Fitting a nanobody to a strand and helix of a DUF2442 protein

An exposed protein strand offers polar backbone groups that need precisely placed hydrogen-bond partners, while nonpolar side chains nearby favor being covered from water. A binder faced both kinds of chemistry at this site on a DUF2442 domain-containing protein from Bacillota, where a strand lay beside the hydrophobic end of a helix.

The target sequence was: MGKITEVILGDDYLVTVRFDNNHSVTINMKKKLHTARFSELRDKQVFNAAKTDGKSVHWPGGISIAISEIMEIVIK

The starting nanobody was: DVQLVESGGGLVQPGGSLRLSCAASGFTIYQRVMSWFRQAPGKEREFIGAINDEGDIFYYADSEKGRFTISRDNSKNTLYLQMNSLRPEDTAVYYCAAALNPFTDIGLNAEYWGQGTLVTVSS

Predicted complex (target, then binder):
């Protein structure tokens, strides 16, 4: 899997990540909001501020999820 | 006996929509990665997308460009494919699969395959 080229934020805490081969992964983050790692994403202003450096999705406050973590789910 | 049975295929005009179902029997789709593939006449089988065991991660190939949505209903032991904005090039036999590792070869390592349902997109 190559680089993240786009992050699309959807309703109800959906995050879509598009890659340079134009495949995409959509993650429902709702179940992860109860964890300390992702709890601040409940604030929609924080959630909607996601950015990417090509290798991960980043939110304010040091919150991130890397390509490698996303791909472990698909590989299972 | 283990089976995956696809249904919901048929003739639809360009721009139309179809919802395909894949009912499992003899095993449960619970805790399995499930996927959709298609094969057009004269072409190799093509990966469409997959949904993880918990139903919260969806992986889609580029070919549908956001027009298709995968979902699952574990209580009905059924996988779904919602297809919108259909085009003639979507004409194919559509298969569901319980893939062991759909990511590494995009659909050739499935544990179980259905027999397929034909979708024809034509005026």
């Amino acid at each position: 899997m190559g680089k993240i080229t786009e992050v699309i934020l959807g309703d109800d805490y959906l995050v879509t990540v598009r890659f340079d081969n134009n495949h995409s992964v959509t993650i429902n983050m709702k179940k992860k909001l109860h964890t300390a790692r992702f709890s601040e994403l409940r604030d929609k202003q924080v959630f909607n501020a996601a950015k990417t450096d090509g290798k991960s999705v980043h939110w304010p406050g040091g919150i991130s999820i890397a390509i490698s973590e996303i791909m472990e789910i698909v590989i299972k | 006996d283990v089976q995956l049975v696809e249904s919901g295929g048929g003739l639809v005009q360009p721009g139309g929509s179809l919802r395909l179902s894949c009912a499992a029997s003899g095993f449960t789709i619970y805790q399995r990665v499930m996927s959709w593939f298609r094969q057009a006449p004269g072409k190799e089988r093509e990966f469409i997308g997959a949904i993880n065991d918990e139903g919260d991660i969806f992986y889609y190939a580029d070919s549908e460009k956001g027009r298709f949505t995968i979902s699952r209903d574990n209580s009905k032991n059924t996988l779904y494919l919602q297809m919108n904005s259909l085009r003639p090039e979507d004409t194919a036999v559509y298969y569901c699969a319980a893939a062991l590792n759909p990511f590494t070869d995009i659909g050739l390592n499935a544990e179980y395959w259905g027999q397929g349902t034909l979708v024809t997109v034509s005026s």

All structures and effects on binding came from computational prediction, and none was measured. Residues were numbered sequentially along each chain, without an antibody numbering scheme.

In the starting model, the binder's CDR2 loop and adjoining framework ran along the target strand. Binder residues D56, F58 and Y60 made backbone-to-backbone hydrogen bonds with target N28, T26 and S24, respectively. Between them, binder I57 and Y59 reached toward the helix, and F103 in CDR3 rested on target V74 and I75. Each variant was made from, and compared with, the best design so far, called the parent sequence.

The change N101D in CDR3 left the ranking about the same. Neither asparagine nor aspartate kept a steady contact with the target, which probably explained why the added negative charge mattered so little. The change was not kept.

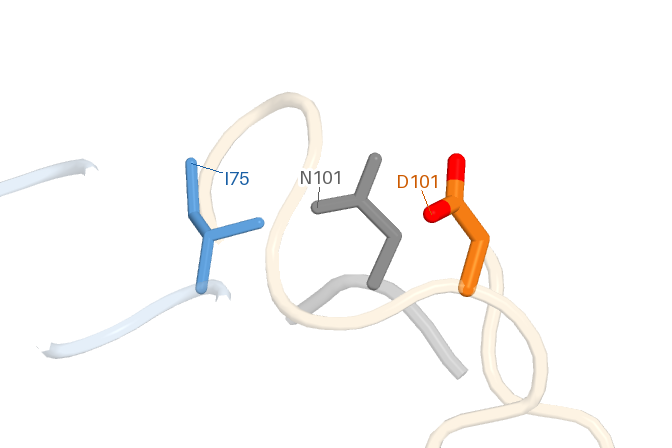
Binder change N101D is shown near target I75, with the old side chain in gray, the new one in orange and the target in blue. Here and below, any dashes link polar atoms that lie close in one sampled model; some don't hold up in repeat predictions, and the text doesn't count them.

A variant combining Y59A and N101F was predicted to bind far more weakly. Binder Y59 had lain against target M1, H23, V25 and V74 and hydrogen-bonded to H23, and alanine lacked both its ring and its hydroxyl. That loss was the likelier cause, but the variant could not be placed reliably, and an effect of N101F could not be excluded.

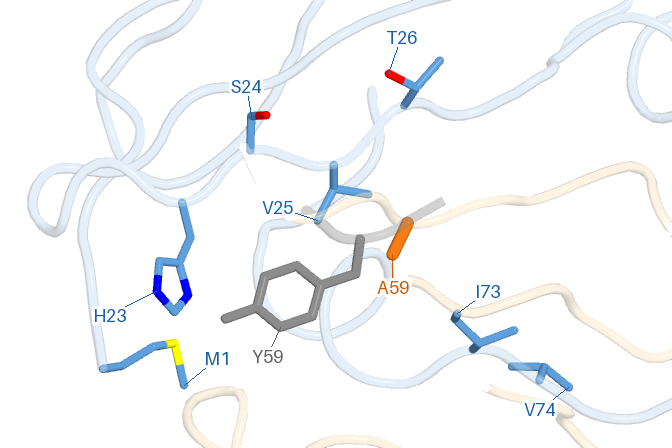
Binder change Y59A is shown with target M1, H23, V25, V74 and their neighbors.

With D53N and Y59T together, the design ranked worse, and its position on the target was uncertain. Binder D53 had only grazed target K76. Threonine at binder position 59 retained a hydroxyl, but on a side chain probably too short to reach the tyrosine's partners. The effects of the two changes were not separated.

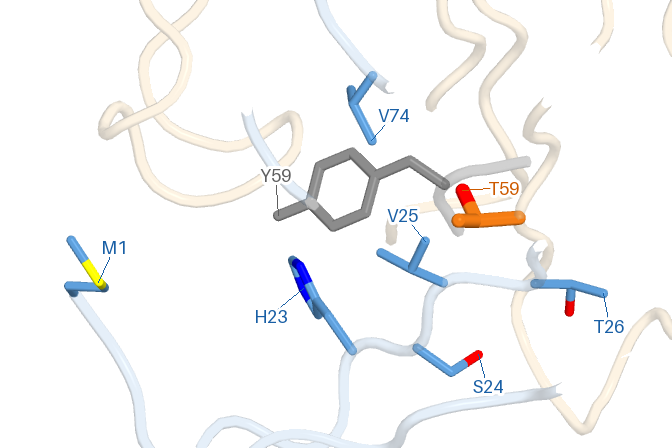
Binder change Y59T is shown with target M1, H23 to T26, and V74.

Y59G alone made the modelled interaction much weaker and left no dependable binding arrangement. This variant isolated the tyrosine. Removing its side chain presumably cost the packing that spanned the target's strand and helix, and glycine may also have loosened the binder's backbone. The starting design remained the parent sequence.

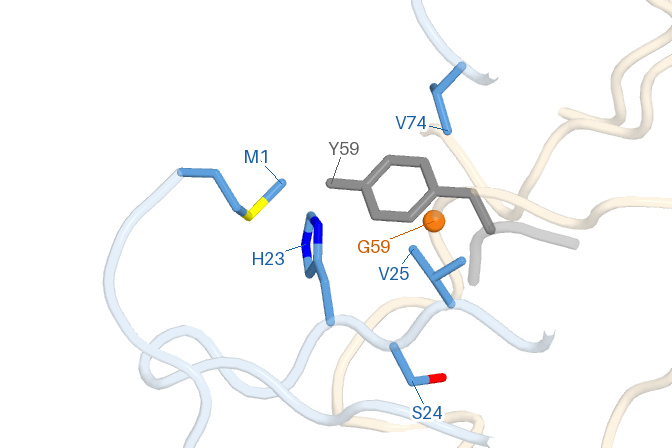
Binder change Y59G is laid onto the earlier pose beside target M1, H23, S24, V25 and V74.

The pair Q31D and F58W was predicted to bind more tightly, and this variant became the parent sequence. Binder position 31, in CDR1, had no lasting target contact before or after. Binder W58, like the phenylalanine, lay against target T26 and bonded to its backbone. The broader indole ring may have covered the strand better, although neither change was tested alone.

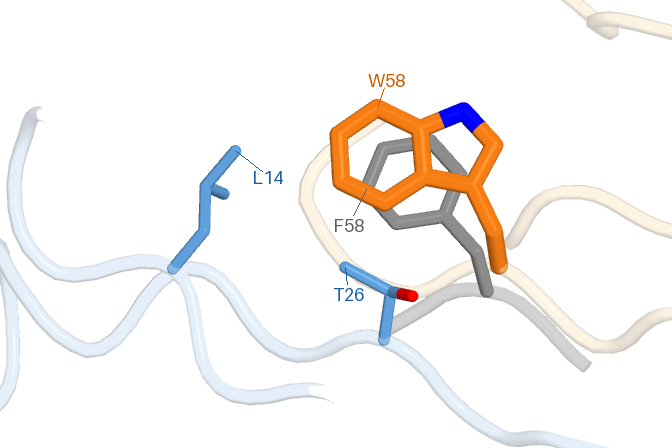
Binder change F58W is shown with target L14 and T26.

After D56G, the modelled interface deteriorated sharply, and no reliable pose emerged. Binder D56 had bonded to target N28 through backbone atoms, which glycine also possessed, so that contact alone did not explain the result. The aspartate may have helped hold CDR2 in a shape suited to strand pairing.

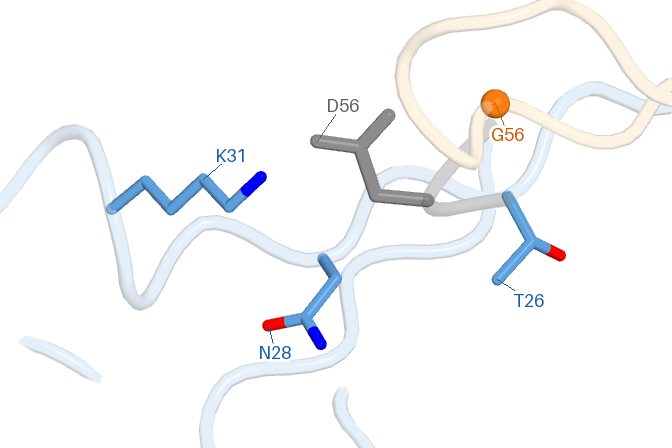
Binder change D56G is laid onto the earlier pose beside target T26, N28 and K31.

The I57L variant ranked about level with the parent sequence and was not adopted. Isoleucine had touched target I73, whereas leucine also reached V25, I27 and V74. This hydrophobic patch seemed to accept either shape, and wider contact brought no evident advantage.

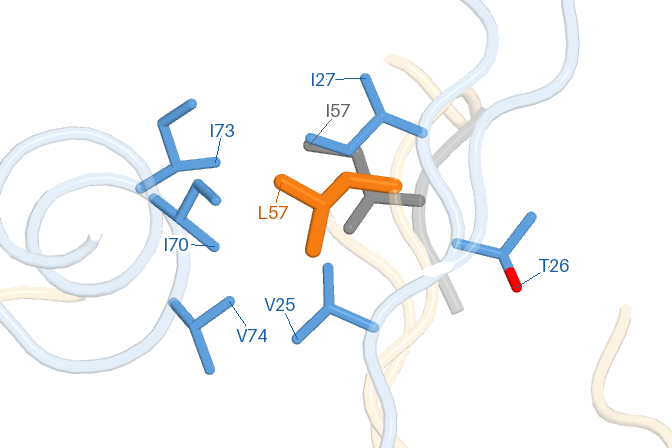
Binder change I57L is shown with target V25, T26, I27, I70, I73 and V74.

Combining Y59G with D105P gave a far weaker modelled interaction, with no trustworthy placement. In the parent sequence, Y59 hydrogen-bonded to target H23 and lay across H23, S24 and V25, while binder D105 only brushed target I75. Proline might have distorted CDR3, but the earlier result for Y59G suggested that losing the tyrosine was enough.

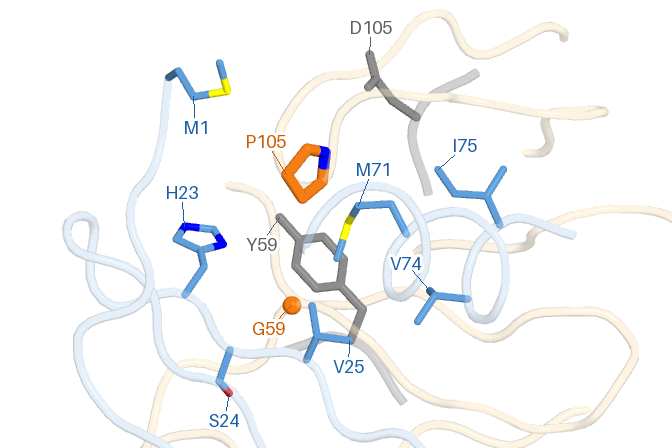
Binder changes Y59G and D105P are shown with target M1, H23 to V25, M71, V74 and I75.

Y59N ranked far worse, and the binder's position was again unresolved. Asparagine could form hydrogen bonds but had neither the reach nor the flat surface that tyrosine presented to target H23 and V25. Polarity alone was apparently insufficient here.

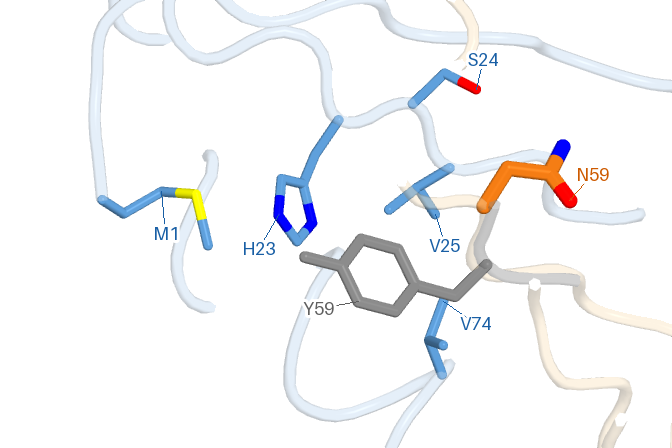
Binder change Y59N is shown with target M1, H23, S24, V25 and V74.

A variant carrying I57L and W58H was predicted to bind much more weakly. The parent's contacts with target I73 and T26 gave way to an uncertain pose. Because I57L had been neutral alone, suspicion fell on histidine, whose smaller, more polar ring probably covered target T26 less well than tryptophan.

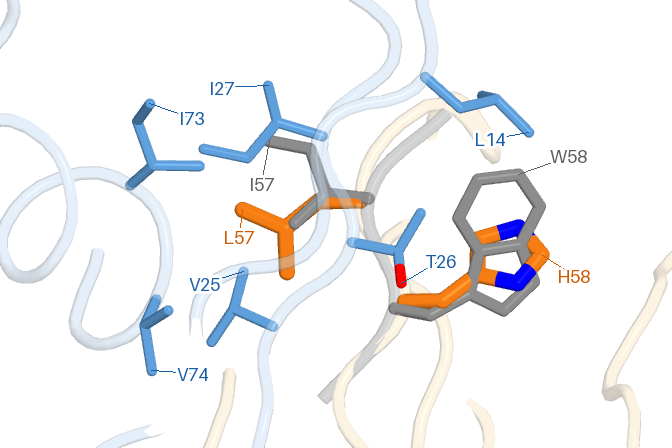
Binder changes I57L and W58H are shown with target L14, V25 to I27, I73 and V74.

I57V with D105A left the predicted binding essentially unchanged, and the parent sequence stood. Valine kept the contact with target I73 and also met I27 and V74, while alanine lost the aspartate's marginal contact with target I75. Binder position 57 again appeared tolerant of a branched nonpolar residue, and the charge at 105 seemed dispensable.

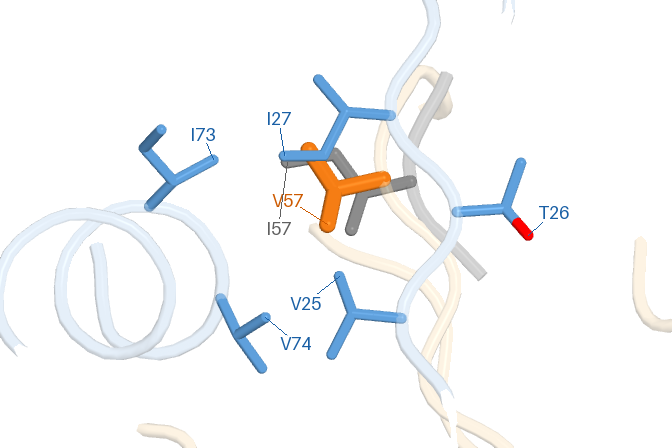
Binder change I57V is shown with target V25, T26, I27, I73 and V74.

The CDR3 change I106W made little difference to the ranking and was not carried forward. Isoleucine had rested on target V74. Tryptophan covered both V74 and I75 and hydrogen-bonded to the V74 backbone, so the contacts did not explain the lack of gain.

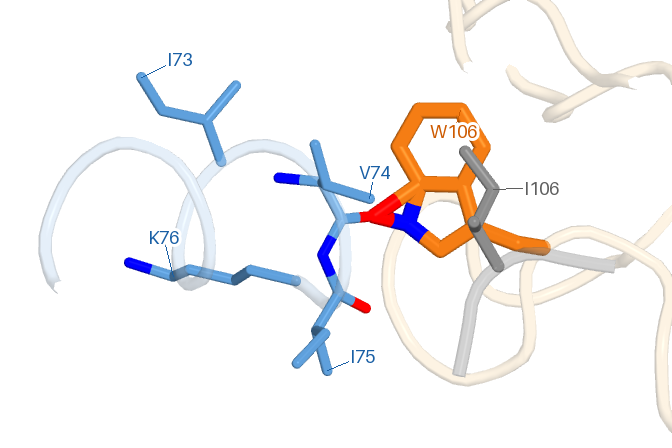
Binder change I106W is shown with target I73 to K76.

When D56H and W58Y were combined, the modelled interface deteriorated, and the binder shifted. Binder H56 bonded to the backbone of target N28 and pressed against I27, N28, I73 and V74. Binder Y58 moved to target M1, H23 and V25, while binder I57 left target I73 and took over the backbone bond to T26. The paired strand had apparently slipped by one residue. Binder N52 gained hydrogen bonds to the backbone of target I73 and V74, but binder Y59 lost its hold on target H23, a loss that may have outweighed the gains. Neither change could be blamed individually.

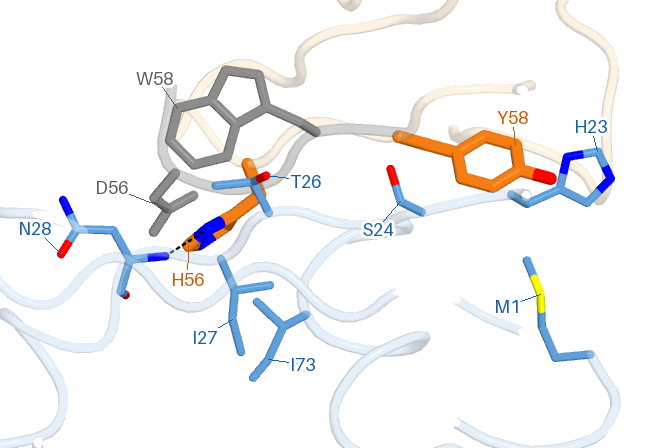
Binder changes W58Y and D56H are shown with target M1, H23, S24, T26 to N28, and I73, with the old binder laid onto the new pose.

D56E together with I106L ranked far worse and yielded no convincing complex. The original residues had provided a backbone bond to target N28 and packing against target V74, respectively. Since binder position 106 had tolerated tryptophan, the longer acid at 56 was the likelier cause. This hinted that aspartate's geometry mattered beyond its charge, although D56E was not isolated.

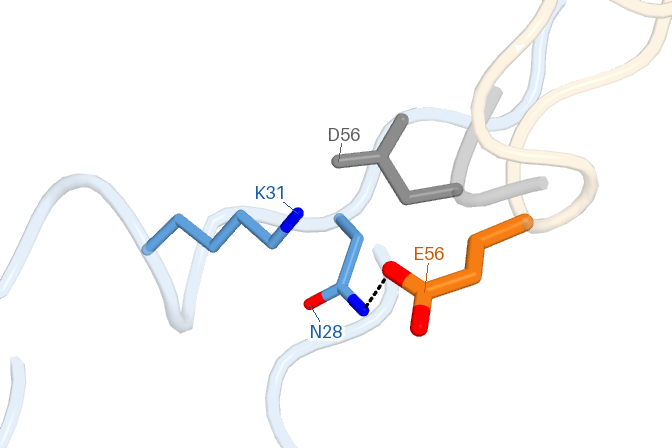
Binder change D56E is shown with target N28 and K31.

The modelled interaction became far weaker with W58T and Y59S, and the binder could not be positioned with confidence. Small hydroxyl-bearing residues replaced the rings that had covered the target strand from H23 to T26. Backbone pairing remained chemically possible, but it seemed to need the support of those larger side chains.

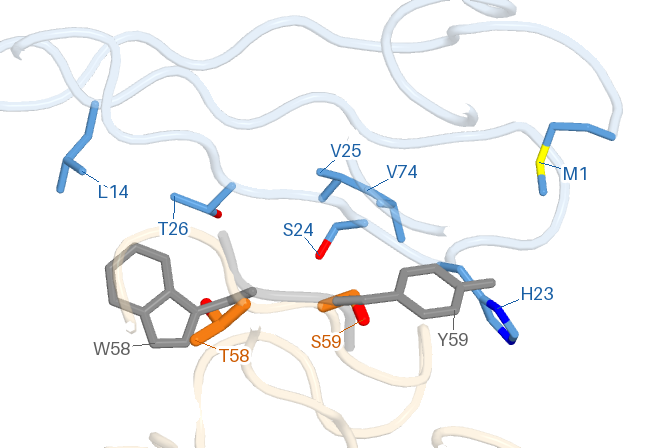
Binder changes Y59S and W58T are laid onto the earlier pose beside target M1, L14, H23 to T26, and V74.

The F103L variant was predicted to bind far more tightly and became the parent sequence. Phenylalanine had packed against target V74, whereas leucine scarcely reached it, so direct contact did not explain the gain. In the new model, binder P102 lay against target I75 and K76, and binder T104 against target V74. The smaller side chain may have let these neighbors settle onto the end of the helix.

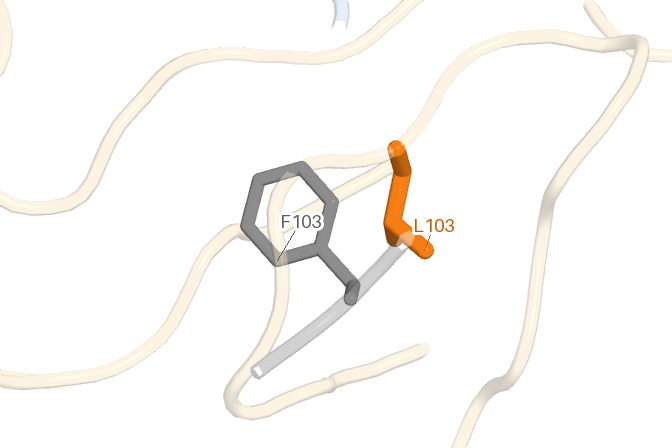
Binder change F103L is shown with the old binder laid onto the new pose and no target residue close enough to be drawn.

This variant was the best overall. It carried Q31D, F58W and F103L and ranked far better than the starting design.

Its sequence was: DVQLVESGGGLVQPGGSLRLSCAASGFTIYDRVMSWFRQAPGKEREFIGAINDEGDIWYYADSEKGRFTISRDNSKNTLYLQMNSLRPEDTAVYYCAAALNPLTDIGLNAEYWGQGTLVTVSS

Its confidently predicted interface preserved the original backbone pairing. Binder W58 covered target L14 and T26, and binder Y59 hydrogen-bonded to target H23 while touching H23, V25 and V74. Framework residues A61 and D62 of the binder also met target H23. Salt bridges flanked the paired strand, joining binder E54 to target K31 and binder D62 to target R18.

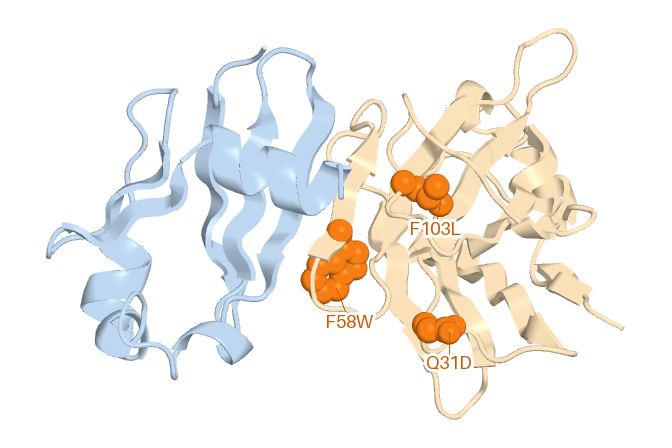
The whole final complex is shown with the target in pale blue, the binder in pale orange and the side chains that differ from the start as orange spheres.

For this target, the predictions favored a binder that paired its backbone at positions 56, 58 and 60 with the target strand and supported that pairing with side chains. They preferred aspartate at binder position 56, a large hydrophobic ring such as tryptophan at 58, and tyrosine at 59, with isoleucine, leucine or valine acceptable at 57. In CDR3 they favored leucine over phenylalanine at 103, with P102 and T104 covering the helix end. The changes to avoid were small residues at 59, replacements for D56 and, on the evidence of paired changes only, smaller or more polar residues at 58.